# Editing a minibinder against an ArsR family regulator

Our target was an ArsR family transcriptional regulator from Bacteroidota.

Target sequence: MIARRDVYQAIADPTRRAIIGIVAKEPCNMKTITEQFDLSQQAISLHLKILKDCGLIKVTQQGRDRICEAKLDSLGEVSVWIDQYRQHWENKLDAMEAYVEKLKKERYGAHKK

Starting binder: SKEDKKKIERKLDILESLIRRLRRLFRKIPGSSPAEVFIILQQIFDVMYAIEEILQELLKIYKKDGESRKQIEYIREIFQLLDELMYQ

Backbone model:
């Protein structure tokens, strides 16, 4: 049972987003993942634990290797939720644009030929 | 000053562009696969960070202009509500 907030917090980190990008293309062992970053193995392991605990990756032992693969099904809930709130975010973007237009008109009004 | 007015014009154009890009990204999410949603969310977070940065820069320029500063503060308040909506 994973809350939507936990998933958003997990993917808000640029390093965790990069890790997901790597393992979404194909399953990778932990060594291959660690080599992509200028971070310690311990730091990468912590990121992987966060992603595993919120269900965005699956880690399986395969011989001596730990294989990480993406499990992005929970991101489908984001799609439903964004669509559910369509009028709310459309209205907010409209309001922001309207204020930007007011600011641009003030600048134009100060222009004299 | 004249330099300040050009700086403001450039920043407002960038802000407008970022708002339009954010709208396009939000509109792409319905019907996207989970892998596509992940990519779009990366871009959304990047754009939202850039919008916050531009708003902070504009507030530094508009210290003395009460009316224009209020308009930028309204944009930031609306943007903060949009950011909070993402987590509901």
């Amino acid at each position: 049972m994973i809350a939507r907030r936990d998933v958003y917090q997990a993917i808000a980190d640029p390093t965790r987003r990069a890790i997901i990008g790597i393992v979404a293309k194909e399953p990778c062992n932990m060594k291959t993942i660690t080599e992509q970053f200028d971070l310690s193995q311990q730091a990468i392991s912590l990121h992987l634990k966060i992603l595993k605990d919120c269900g965005l990756i699956k880690v399986t032992q395969q011989g001596r290797d730990r294989i990480c693969e993406a499990k992005l099904d929970s991101l489908g809930e984001v799609s439903v939720w964004i669509d559910q709130y369509r009028q709310h975010w459309e209205n907010k973007l409209d309001a922001m644009e309207a204020y930007v237009e007011k600011l641009k008109k003030e600048r134009y009004g100060a222009h004299k030929k | 000053s004249k330099e300040d007015k050009k700086k403001i014009e450039r920043k407002l154009d960038i802000l407008e562009s970022l708002i339009r890009r954010l709208r396009r990204l939000f509109r792409k999410i319905p019907g996207s696969s989970p892998a596509e949603v992940f990519i779009i969310l990366q871009q959304i977070f990047d754009v939202m960070y850039a919008i916050e940065e531009i708003l902070q820069e504009l507030l530094k320029i508009y210290k003395k202009d009460g009316e224009s500063r209020k308009q930028i503060e309204y944009i930031r308040e609306i943007f903060q509500l949009l950011d909070e909506l993402m987590y509901q």

Every structure and binding effect here is a model's best guess, computed rather than measured.

## I19G + R23K + F26D + L82V

Predicted affinity fell sharply with this variant. In the starting binder, our incumbent, I19 had rested on target M96 and E97, F26 on I82 and W89, and L82 on W89 and L93, while R23 formed salt bridges with target E90, D94 and E97. The variant could not be placed reliably, perhaps because so much hydrophobic surface went at once.

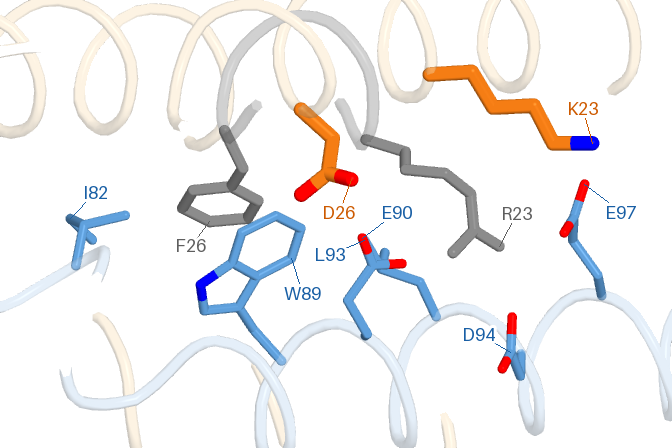
F26D and R23K laid onto the earlier pose near target I82, W89, E90, D94 and E97, with old side chains gray, new ones orange and target residues blue. Here and below, any dashes link polar atoms that lie close in one sampled model; the description keeps to bonds found in a majority of the models.

## S32F + F38R + I75F + Y87V

The calculation strongly disfavored this set and found no trustworthy pose. Binder S32 had only grazed the target, but F38 had lain against target I11, R17, I20 and L75, I75 against M96, Y99 and V100, and Y87 against R5 and Y8. An arginine at 38 may have suited that oily patch and its positive neighbor poorly, though we could not single it out.

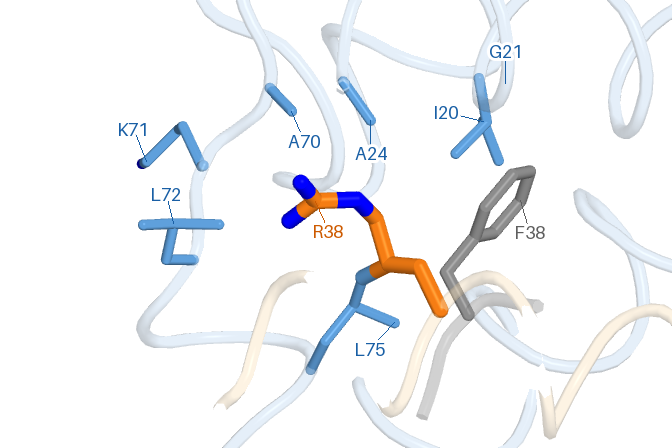
F38R near target I20, L72 and L75.

## D13N + F26E + I75F + L82T

These edits were predicted to diminish binding greatly, and the pose shifted. Binder N13 lost the salt bridge to target K104, F75 missed V100, and T82 traded W89 and L93 for Y85. The glutamate at 26 gave up target I82 and sat near E90, plausibly replacing hydrophobic packing with repulsion.

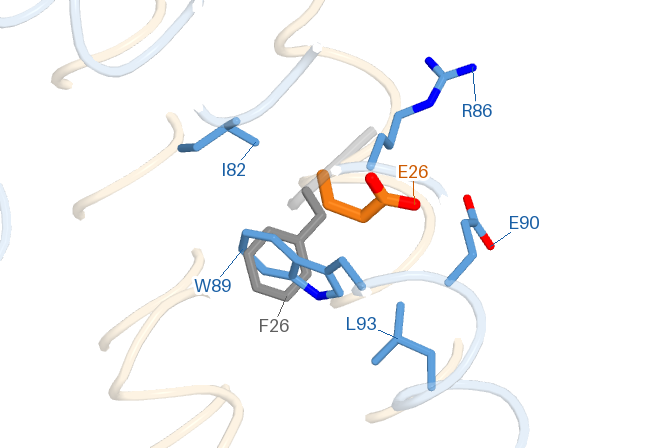
F26E near target I82, R86, W89 and E90.

## E9Q + F26W + R27A + I75F

Predicted affinity fell here, so the starting binder remained the incumbent. Binder Q9 reached target Y108, and W26 kept I82 and W89. But A27 lost the arginine's contacts with target W89 and E90, binder R23 also let go of E90, and F75 again missed V100. Those losses probably outweighed the new contact.

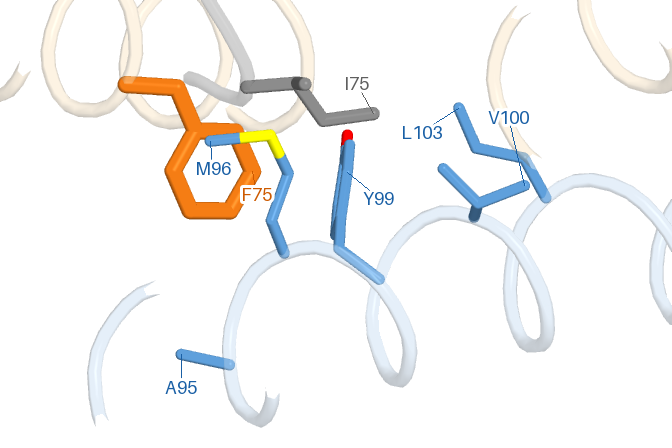
I75F near target M96, Y99 and V100.

## P34W + Q42D + Q88M

This variant was favored by the calculation and became the incumbent. Binder W34 extended the proline's contact with target L72 to D73 and L75. D42 turned a simple contact with target R17 into a salt bridge. At the binder's tail, where glutamine had only brushed the target, M88 settled against Y8, W81, H88 and W89, rings well suited to a flexible, nonpolar side chain. Any of these edits could have helped, as could a shift in pose that brought binder D4 and I8 onto target Y108.

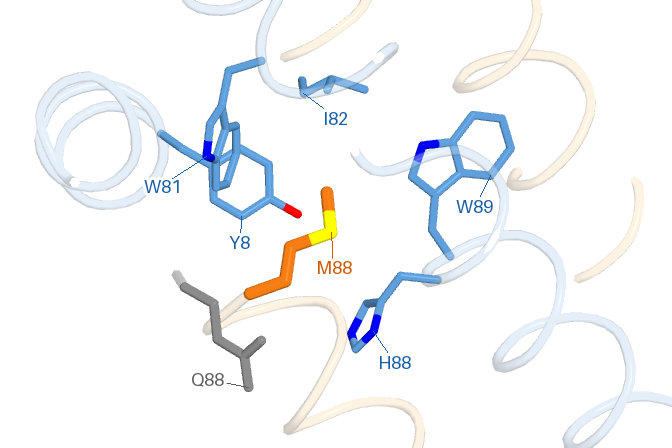
Q88M near target Y8, W81, H88 and W89, with the old binder laid onto the new pose.

## E16K + R27K + V37I + E84D

Predicted affinity held roughly steady, and the incumbent stayed. Binder E16 had paired with target K104 while lying near E101; lysine simply swapped the attraction and the repulsion. K27 kept target W89 but shed both the E90 salt bridge and the proximity to positive R86. I37 added target S79 alongside L75, and D84 preserved the bridge to K92. The exchanges seemed to balance.

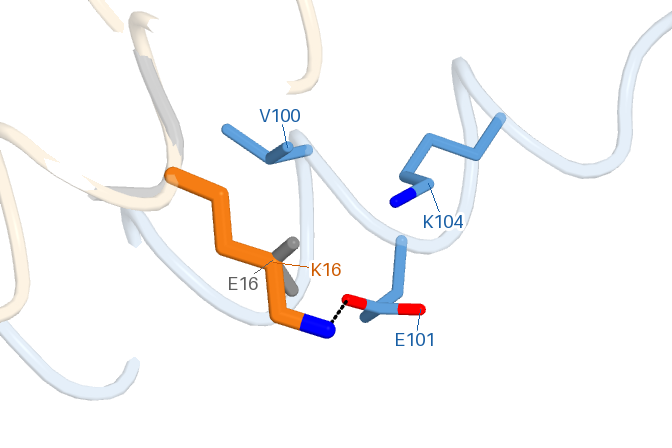
E16K near target V100, E101 and K104.

## R20H + R27K

The calculation had no real preference between this pair and the incumbent. Binder H20 leaned on target E97, which the arginine had scarcely reached in this pose. K27 again held W89 without bridging to E90, suggesting that this particular bridge was dispensable.

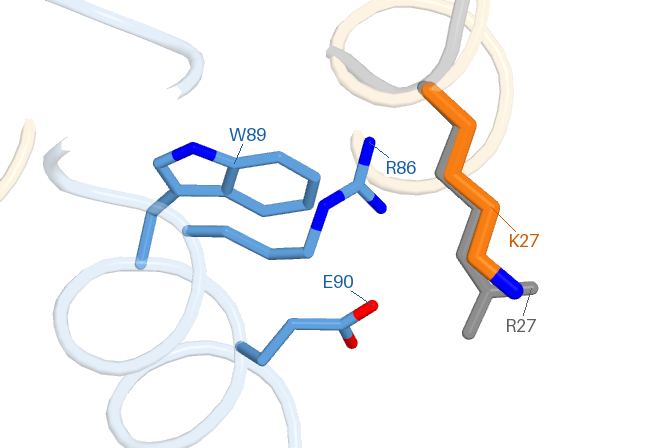
R27K near target R86, W89 and E90.

## F45M + E84D

This pair was predicted to diminish binding. Binder F45 had covered target Y8, I11 and A12, whereas methionine found no stable contact, and the neighboring bridge from binder D46 to target R17 disappeared. D84 kept its bridge to target K92 and had already appeared in a neutral variant, so losing the ring was the likelier cause.

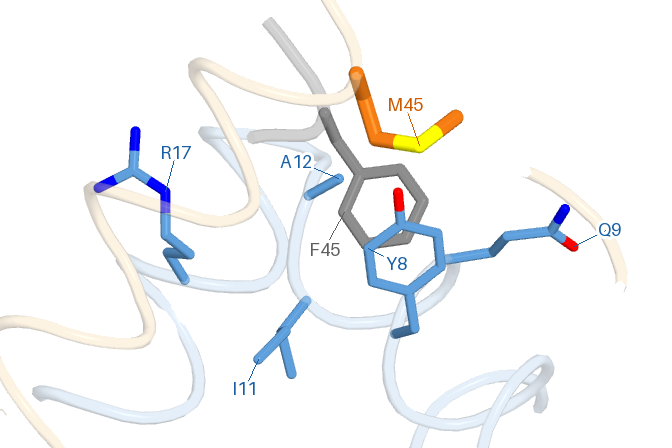
F45M near target Y8, I11, A12 and R17.

## P30K + F45W + Y74D + E77V

Predicted affinity rose, making this variant the incumbent. Binder W45 retained target Y8, I11 and A12 and added a hydrogen bond to the backbone of Y8, something phenylalanine's ring cannot donate. D74 kept the tyrosine's contacts with target Y99, K102 and L103 and gained a salt bridge to K102, although it lay near negative E106. V77 offered target Y99 a nonpolar neighbor, while K30, like the proline, touched D83. The new hydrogen bond was an appealing explanation, but no edit was tested alone.

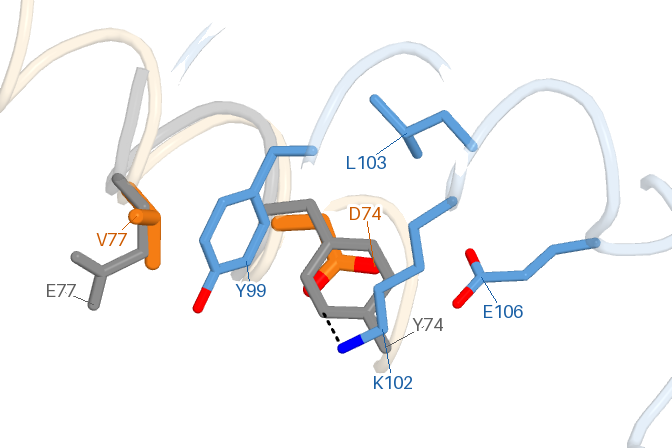
Y74D and E77V near target Y99, K102, L103 and E106.

## I29A + V37R + I75S + E84R

Predicted affinity dropped steeply, and no dependable pose emerged. Binder I29 had touched target S79 and I82, V37 had touched L75 and S79, and I75 had touched L103. Making those side chains smaller or polar presumably spoiled the packing, while arginine at 84 put a positive charge where glutamate had paired with target K92.

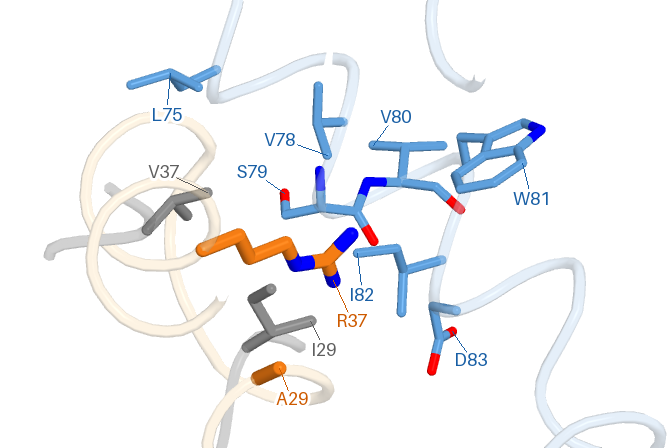
V37R and I29A laid onto the earlier pose near target L75, S79 and I82.

## D74R + V77M

Reversing this charge and lengthening its neighbor left predicted binding about level, so the incumbent stood. Binder R74 bridged to target E106 and lay near K102, the mirror image of aspartate's situation. M77 stayed on target Y99. With opposite charges flanking it, position 74 apparently accepted either sign.

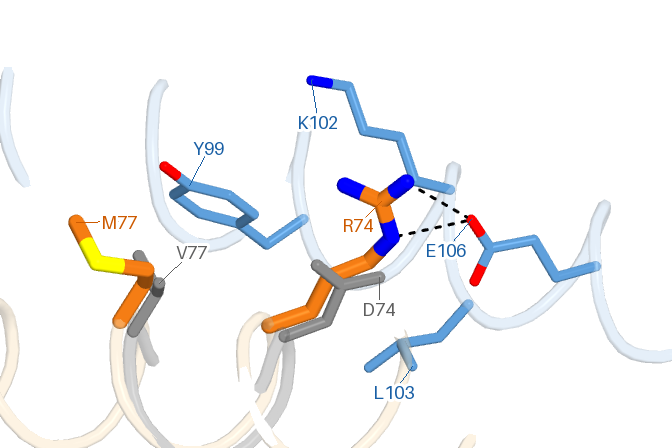
D74R and V77M near target Y99, K102, L103 and E106.

## Q71L + V77I

These edits were heavily disfavored by the calculation. Binder Q71 had lain against target L103 and E106 and hydrogen-bonded to the backbone of R107. Leucine cannot make that bond, and it turned up at target M96 and Y99, while I77 moved to K92. Binder D4 and I8 also lost target Y108. The helix appeared to have slid along the target, possibly for want of its polar anchor.

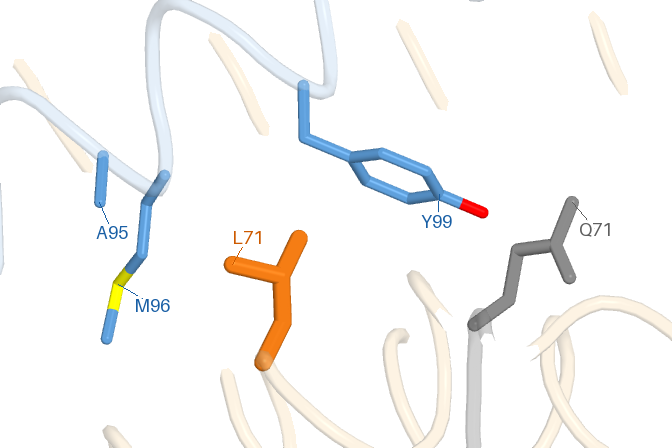
Q71L near target A95, M96 and Y99, with the old binder laid onto the new pose.

## W34F + K70L + D74E + I78L

Predicted affinity hardly moved, and we kept the incumbent. Binder F34 held target D73 and added G76, L78 added V100 to M96 and Y99, and L70, like the lysine, only skimmed E106. E74 lost the bridge to target K102, another hint that this pairing was not essential.

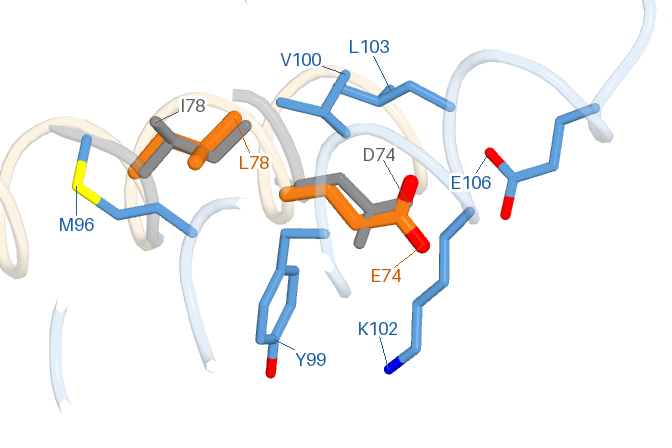
D74E and I78L near target M96, Y99, V100, K102 and E106.

## F38E + L41V + L81F

The calculation disfavored this trio. Binder E38 kept target R17 but abandoned I20 and L75, and the shorter V41 kept I11 while trading Y8 for R17. F81 added target Y99 to A95 and M96, which apparently could not make up for the thinner hydrophobic packing on the binder's second helix.

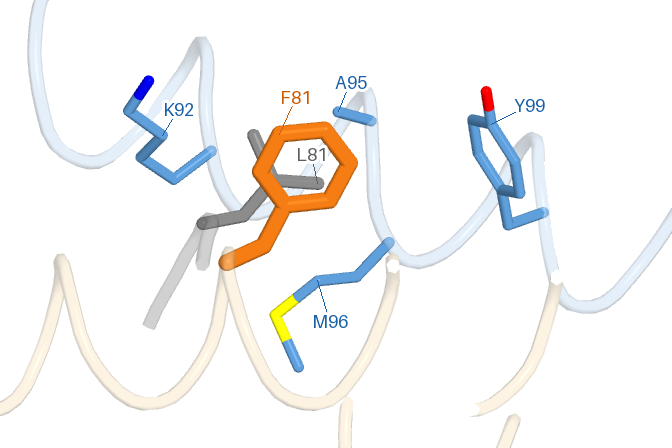
L81F near target A95, M96 and Y99.

## E16I + K70R

This pair was predicted to boost binding and took over as the incumbent. Binder I16 gave up the bridge to target K104, but escaped the repulsion from E101 and nestled against E97, V100 and E101. Nearby, binder L12 gained target V100 and R20 bridged to E97. R70 remained marginal at target E106, so isoleucine probably mattered more: nonpolar packing seemed to serve position 16 better than either charge.

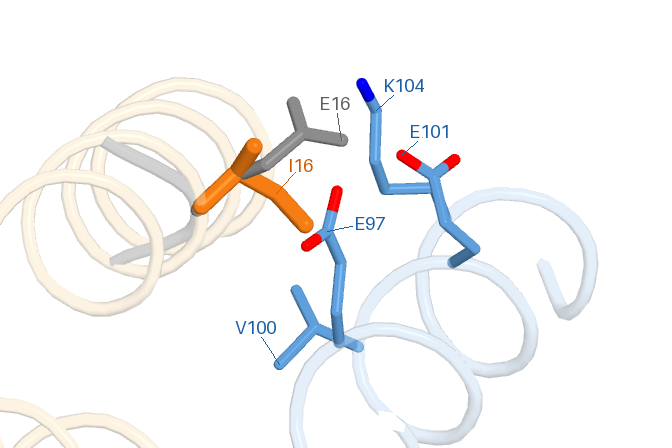
E16I near target E97, V100, E101 and K104.

## R27H + S32K

Predicted affinity fell a long way. Binder H27 lost target W89 and only grazed E90, binder R23 lost its E90 bridge, and I16 left target E97. Neither serine nor lysine at 32 held a steady contact. Since lysine at 27 had been tolerated, reaching W89 may have mattered more than that position's salt bridge, though the contacts did not fully explain so large a drop.

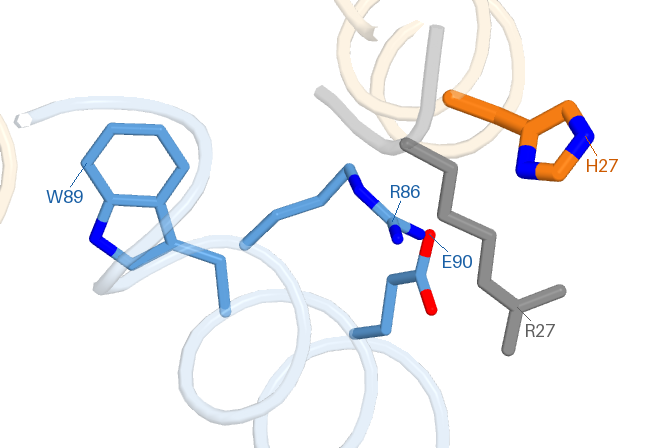
R27H near target R86, W89 and E90.

## What this target wants from a binder

The best design carried P34W + Q42D + Q88M, then P30K + F45W + Y74D + E77V, then E16I + K70R. Its modelled interface was confident, and its predicted binding far exceeded that of the starting binder.

Final binder: SKEDKKKIERKLDILISLIRRLRRLFRKIKGSSWAEVFIILDQIWDVMYAIEEILQELLKIYKKDGESRRQIEDIRVIFQLLDELMYM

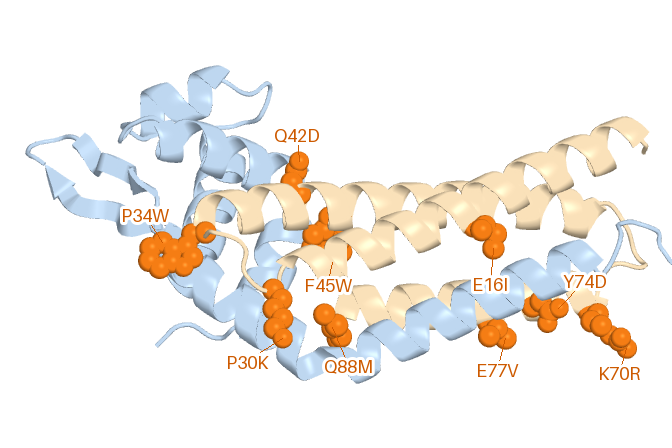
The whole final complex, with the target pale blue, the binder pale orange and side chains that differ from the start as orange spheres.

The predictions favored nonpolar coverage of the target's long final helix, from W89 to L103, by binder I16, I19, F26, I75, I78 and L82, with M88 among the rings of target Y8, W81 and W89. They also favored aromatics on the binder's second helix: at 34 by target D73, at 38 against I20 and L75, and at 45, preferably tryptophan, over Y8, I11 and A12.

Around that packing, the calculation favored binder R23 facing target E90, D94 and E97, and acids at 42 and 84 facing target R17 and K92. It preferred a long, positive side chain at binder 27 and glutamine at 71, while position 74 tolerated either charge.

The changes to avoid, on these predictions, were charges at binder 26, 37 or 38, methionine at 45, alanine or histidine at 27, leucine at 71, phenylalanine or serine at 75, and smaller side chains at 19 or 82. Each came bundled with other edits, so those individual lessons remained inferences.